Substitutions in a minibinder against an archaeal muconolactone Delta-isomerase

Target sequence: MKFLILWSFKKIALTPDLVRAVLDMRAYAKRLKDDGKLEVHYHIVGRHGGAWILNVESNEELENLIAGMPVYNYAEYEIYPLTEMR

Starting binder, 73 residues: QISREEAMELAFNFLMRLDDIDPYDEEIDDKIAEAFDEFIEQVEKANPKDFKKLFAKFRRKIKRLIRKARKKR

Folding the sequences together gives this model.
Amino acid sequence: MKFLILWSFKKIALTPDLVRAVLDMRAYAKRLKDDGKLEVHYHIVGRHGGAWILNVESNEELENLIAGMPVYNYAEYEIYPLTEMR
Amino acid sequence: QISREEAMELAFNFLMRLDDIDPYDEEIDDKIAEAFDEFIEQVEKANPKDFKKLFAKFRRKIKRLIRKARKKR
């Protein structure tokens, strides 16, 4: 099952805790790619955020992967289920 | 001249684009995080006329750290 995740920060203070969470996103993304759970990710032009395509087996797994993002408590999320083009 | 908010936005955008560090290097990441912390403190205390210079110094420091990490490979 594939989902497009758009995550971004609203106006927030750049704090040491946020900086560390953002840096930790790189290791999290690498782990998910190695596990076959993150197919691609991009920076969103003009926003502080990213576009991720997650490949998961259930909505529970999807929720667990999103909640496991180091920036989970700082960002807002939009979730779009995807299907193949015919 | 840029505002304090604009300086933070530039640093945040730069932070969000640090996908170039591969493989993950914990020692270099600690130094990058320290450099960001120093930049935040400098901008909070500095006169707005200095924000562009502070960001330029910060960006140069991060680029040196990344080059240093690549040379260790």

The site on the target combines a helix running through P16, V19, R20, V22, L23 and R26, loop residues F9, L14 and H48, and strand residues W7, H43 and G49. The binder meets it with two helices and the loop between them. Its first helix lays F12, L15 and M16 on largely nonpolar surface and hydrogen-bonds through E9 to target H48. Its second helix contributes I32, F36 and I40, plus a salt bridge from D29 to target R26.

All structures and effects on binding here are computed, judged from predicted interfaces rather than measured.

1. E9T is predicted to be tolerated. On the binder's first helix, the shorter threonine gives up the hydrogen bond to target H48 and only grazes that residue and L14. Binder M8 also leaves target L14. Neither contact appears essential, but nothing is gained, and the starting design remains the best so far.

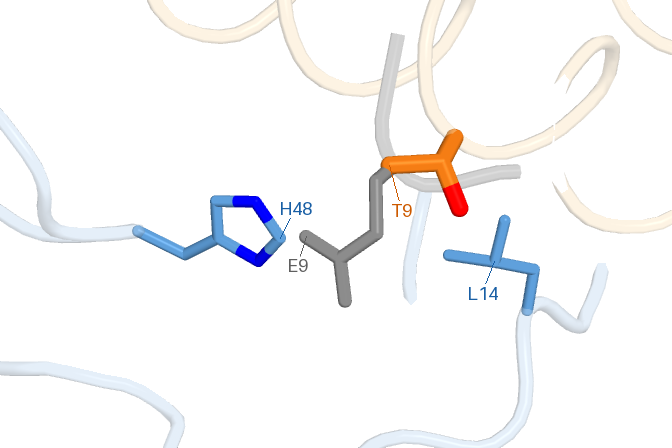
E9T beside target L14 and H48, with the old side chain in gray, the new one in orange and target residues in blue. Dashes in these pictures mark polar contacts in a single prediction; some don't hold up in repeat predictions, and the text doesn't count them.

2. M8Y/L18Q is predicted to be damaging and is dropped. Beforehand, M8 in the first helix rests on target L14, while the binder's loop residue L18 brushes target L23 and R26. The variant has no reliable pose, so its contacts cannot tell us whether the bulkier ring or the newly polar loop residue is responsible.

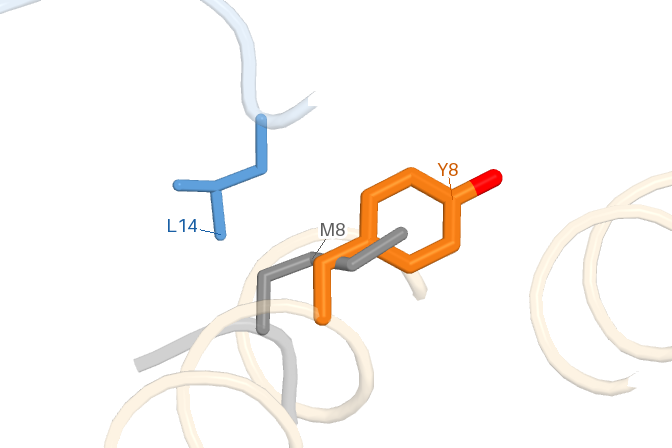
M8Y with target L14.

3. D19S/D22R, both in the binder's loop, is a predicted loss and is set aside. The original aspartates have little or no contact with the target. S19, R22 and neighboring P23 now make backbone hydrogen bonds to target R26, but R22 also brings a positive charge close to it. Binder M16 loses target W7, and M8 loses L14. Repulsion and lost packing may outweigh the new bonds.

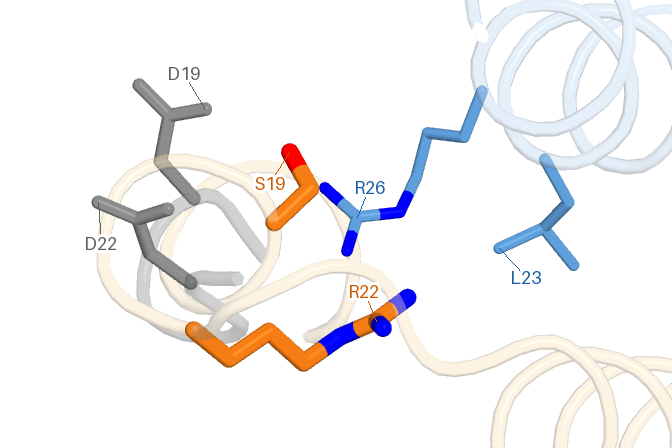
D22R and D19S near target L23 and R26, with the old binder laid onto the new pose.

4. E9F/D22N is predicted to be neutral and is not adopted. The phenylalanine trades the hydrogen bond to target H48 for packing against I12, L14 and H48, while binder M8 comes off L14. N22, like the aspartate before it, makes no lasting contact. Position 9 seems able to hold an aromatic ring, with no evident benefit.

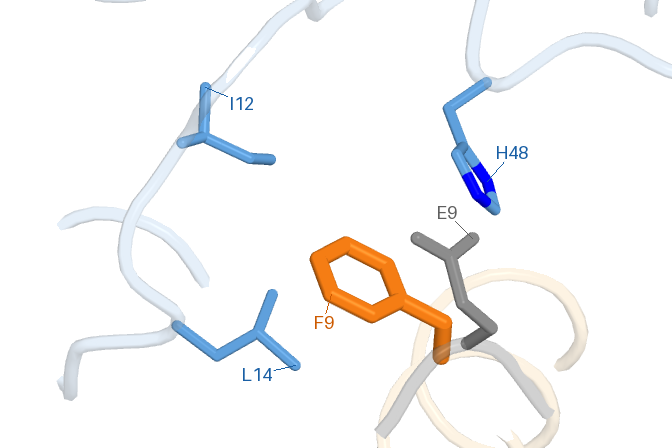
E9F with target I12, L14 and H48.

5. R17H/D29E leaves predicted binding about the same, so the starting design stays. In the first helix, H17 lies against target H43 as the arginine does. In the second, the longer E29 keeps the salt bridge to target R26 and reaches L23, but also approaches the like charge of target D24. Elsewhere, binder F36 picks up L14 and T15 while M16 loses W7, and such exchanges may cancel out.

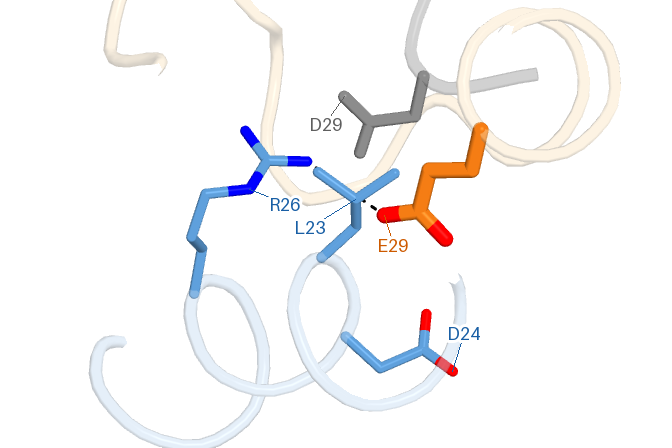
D29E among target L23, D24 and R26.

6. I40A is predicted to be tolerated, though it is not kept. The isoleucine in the binder's second helix touches target L14, and alanine is too short to hold any contact. That packing apparently contributes little in this design.

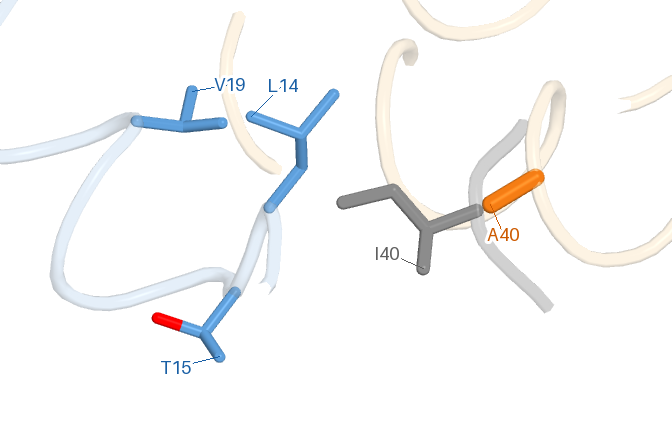
I40A with target L14, T15 and V19.

7. N13S is predicted to be advantageous and gives a new best design so far. The asparagine in the first helix sits against target H48, which serine hardly reaches. A smaller side chain might leave the histidine more room, but no new contact explains the gain. Subsequent trials carry S13.

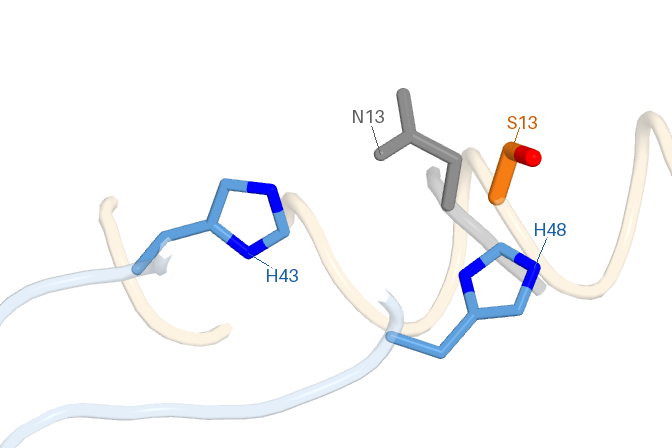
N13S near target H43 and H48.

8. F12A is predicted to bind more weakly than the N13S design and is discarded. The ring on the first helix spans target F9, I12, L14, L18 and H48, whereas alanine retains only L14. The pose shifts, binder L15 leaves target V22 and L23, and E9 loses its hydrogen bond to H48. New hydrogen bonds to target R26 and H43 do not appear to compensate for emptying this nonpolar patch.

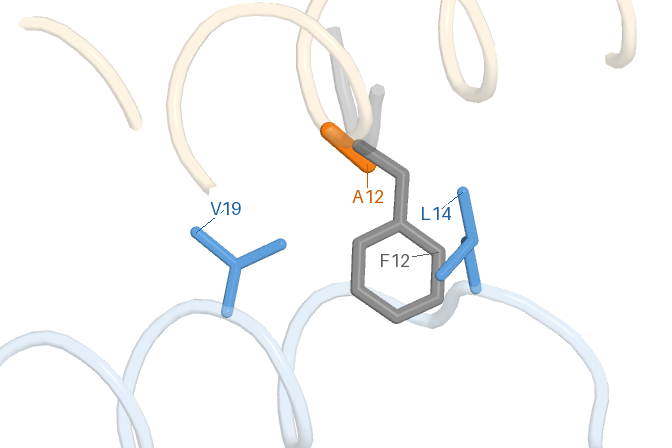
F12A with target L14 and V19, the old binder laid onto the new pose.

9. F12T is a predicted loss, so F12 stays. Threonine touches target L14 and V19 but misses the rest of the ring's partners. Binder E9 again loses its bond to H48, L15 leaves V22, and the salt bridge from binder D30 to target R20 breaks. As with alanine, a short side chain probably fills too little space to keep the helix seated.

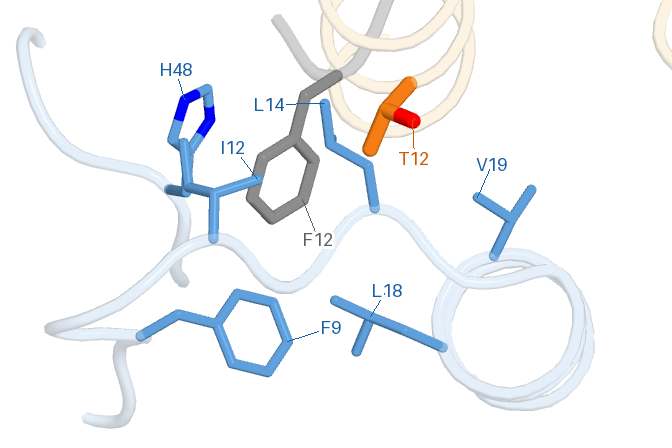
F12T with target F9, I12, L14, L18, V19 and H48.

10. F36N, in the second helix, is predicted to be damaging and is not retained. Asparagine still touches target V19, but offers it a polar amide in place of a hydrophobic ring. Binder L15 loses target V22 and L23, although F12 reaches V22 and D22 forms a salt bridge with target K30. The ring may help position the neighboring binder helix as well as cover the valine.

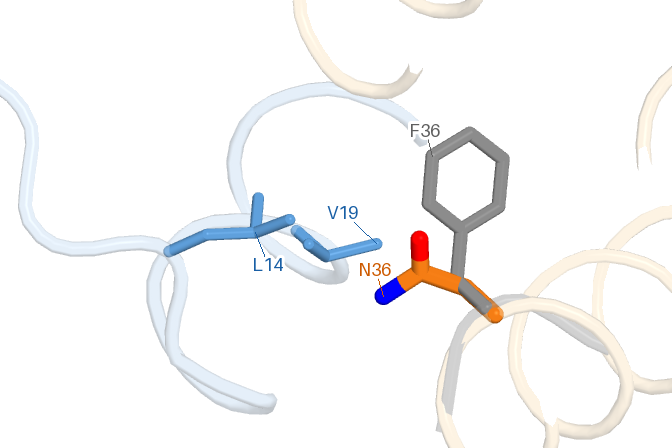
F36N beside target L14 and V19.

11. With E9R the binder is predicted to bind more weakly, and E9 is kept. Glutamate both packs against target H48 and hydrogen-bonds to it, while arginine scarcely touches it. Since threonine and phenylalanine give up that bond without a predicted penalty, albeit before N13S, the positive charge is a likelier cause than the missing bond alone.

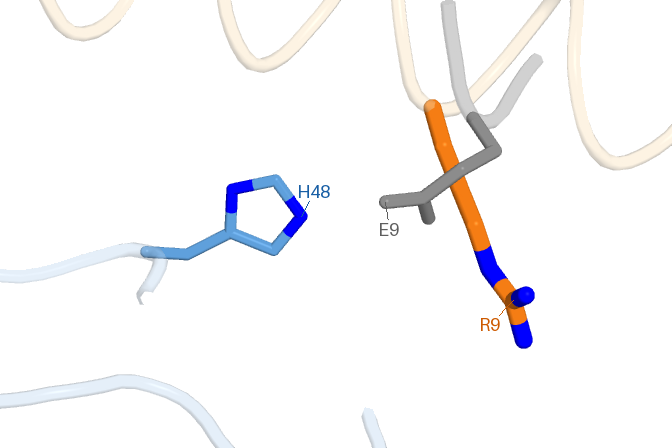
E9R next to target H48.

12. Y24W/A33W is a predicted loss, and neither substitution goes forward. In the loop, W24 extends the tyrosine's contact with target R26 to A27 and K30. In the second helix, where alanine only skims the target, W33 lies on P16 and R20 and hydrogen-bonds to the P16 backbone. Yet binder L15 loses V22 and L23, and I40 moves from L14 to P16. The added bulk may prop the binder away from its hydrophobic seat, though either tryptophan could be the cause.

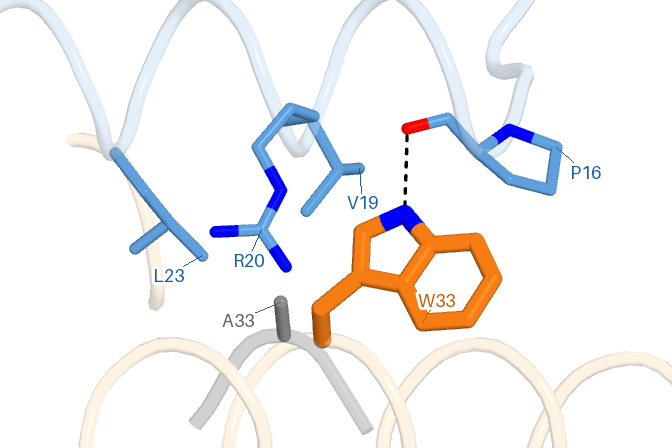
A33W with target P16, V19, R20 and L23.

13. Y24D/F36Y is predicted to be severely damaging and is dropped. D24 exchanges the tyrosine's packing on target R26 for a salt bridge with K30. Y36 keeps V19, adds L14 and P16, and hydrogen-bonds to the target's L14 backbone. Meanwhile binder L15 again loses V22 and L23, and F12 moves off I12 toward V19 and V22. The new polar contacts seem to come at the expense of central packing, but the two substitutions cannot be separated.

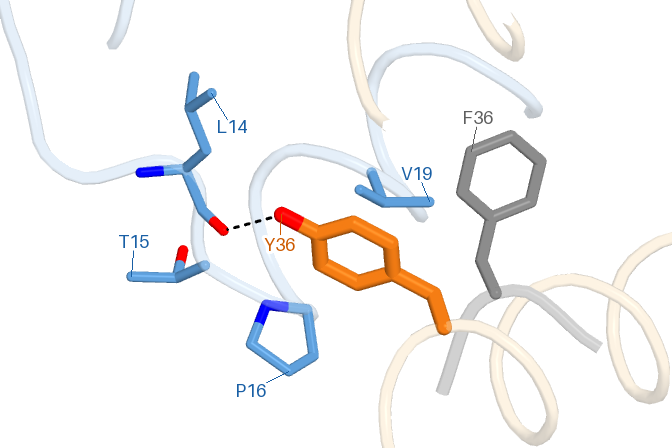
F36Y with target L14, T15, P16 and V19.

14. R17K/D37N brings a large predicted gain and becomes the best design so far, together with S13. K17 rests against target H43 as the arginine does, and N37 in the second helix rests on P16 as the aspartate does. These unchanged contacts do not explain the result. A neutral amide may be easier to place against a nonpolar proline than a carboxylate, but neither substitution is tested alone.

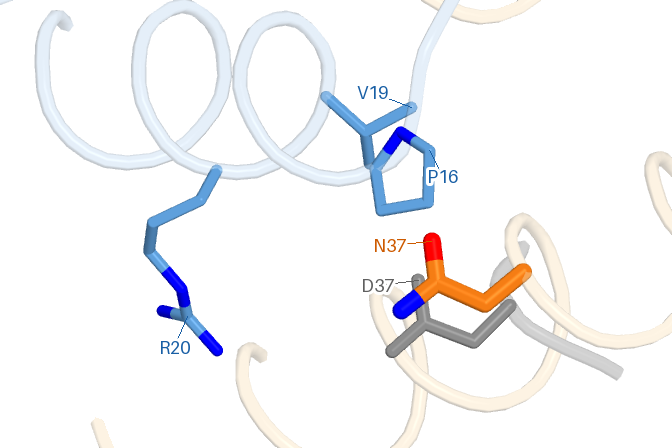
D37N near target P16, V19 and R20.

15. F12L/D29T is predicted to bind more tightly still, and both substitutions are carried forward. Leucine keeps target L14 and H48 but releases F9, I12 and L18. T29 gives up the salt bridge to R26 and sits against L23. The binder's loop also engages further, with P23 on target A27 and K30, and Y24 hydrogen-bonding to the R31 backbone. Leucine plausibly supplies the hydrophobic bulk that alanine and threonine lack at position 12, though the gain belongs to the pair.

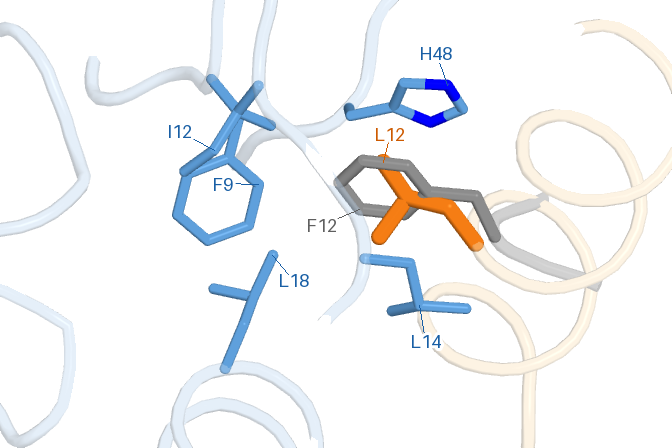
F12L with target F9, I12, L14, L18 and H48.

16. A33E/I40L, both in the second helix, causes a large predicted loss, leaving the previous design in place. Unlike the barely engaged alanine, E33 packs on target R20 and forms a salt bridge with it. L40 loses the isoleucine's contacts with L14 and T15 and only brushes P16. Binder L15 comes off V22 and L23, and M16 off V22. Because I40A is tolerated earlier, crowding at position 33 is a reasonable suspect, but a poorly fitting leucine cannot be excluded.

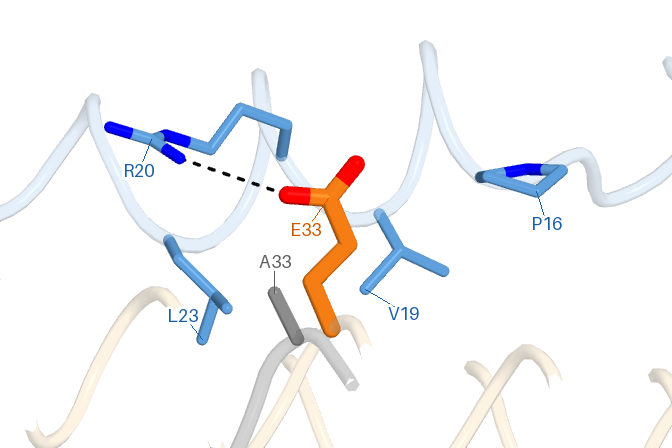
A33E with target P16, V19, R20 and L23.

The best design overall is F12L/N13S/R17K/D29T/D37N. It has a confidently modelled interface and is predicted to bind much more tightly than the starting design.

Final sequence: QISREEAMELALSFLMKLDDIDPYDEEITDKIAEAFNEFIEQVEKANPKDFKKLFAKFRRKIKRLIRKARKKR

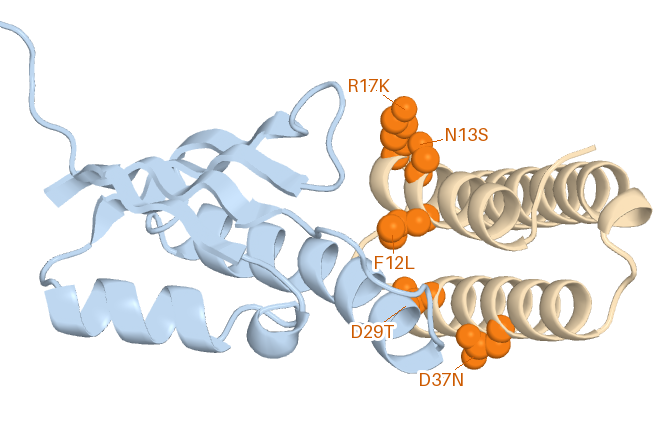
The final complex, with the target in pale blue, the binder in pale orange and side chains that differ from the start as orange spheres.

The predictions favor a binder with well-seated hydrophobic packing. Binder L15 covers target V19, V22 and L23, and M16 reaches W7, F9, V22, H48 and G49. Neither is substituted here, but every variant in which L15 leaves V22 is a predicted loss. Position 12 needs a sizable nonpolar side chain, leucine or phenylalanine, against target L14 and H48. Phenylalanine at 36 suits target V19, and I32 adds packing on L23.

Around that center, the predictions favor a small serine at 13, K17 with N37 as a pair, and T29 together with L12. The binder's loop lies along target R26 through R31, and D30 pairs with R20. Position 9 accepts glutamate, threonine or phenylalanine, and position 40 tolerates alanine.

They disfavor short side chains at 12, asparagine at 36 and arginine at 9. On the weaker evidence of paired substitutions, they also disfavor tyrosine at 36, bulk at 33, replacing Y24 and putting positive charge beside target R26. Extra hydrogen bonds and salt bridges repeatedly fail to improve predicted binding when the central packing is disturbed.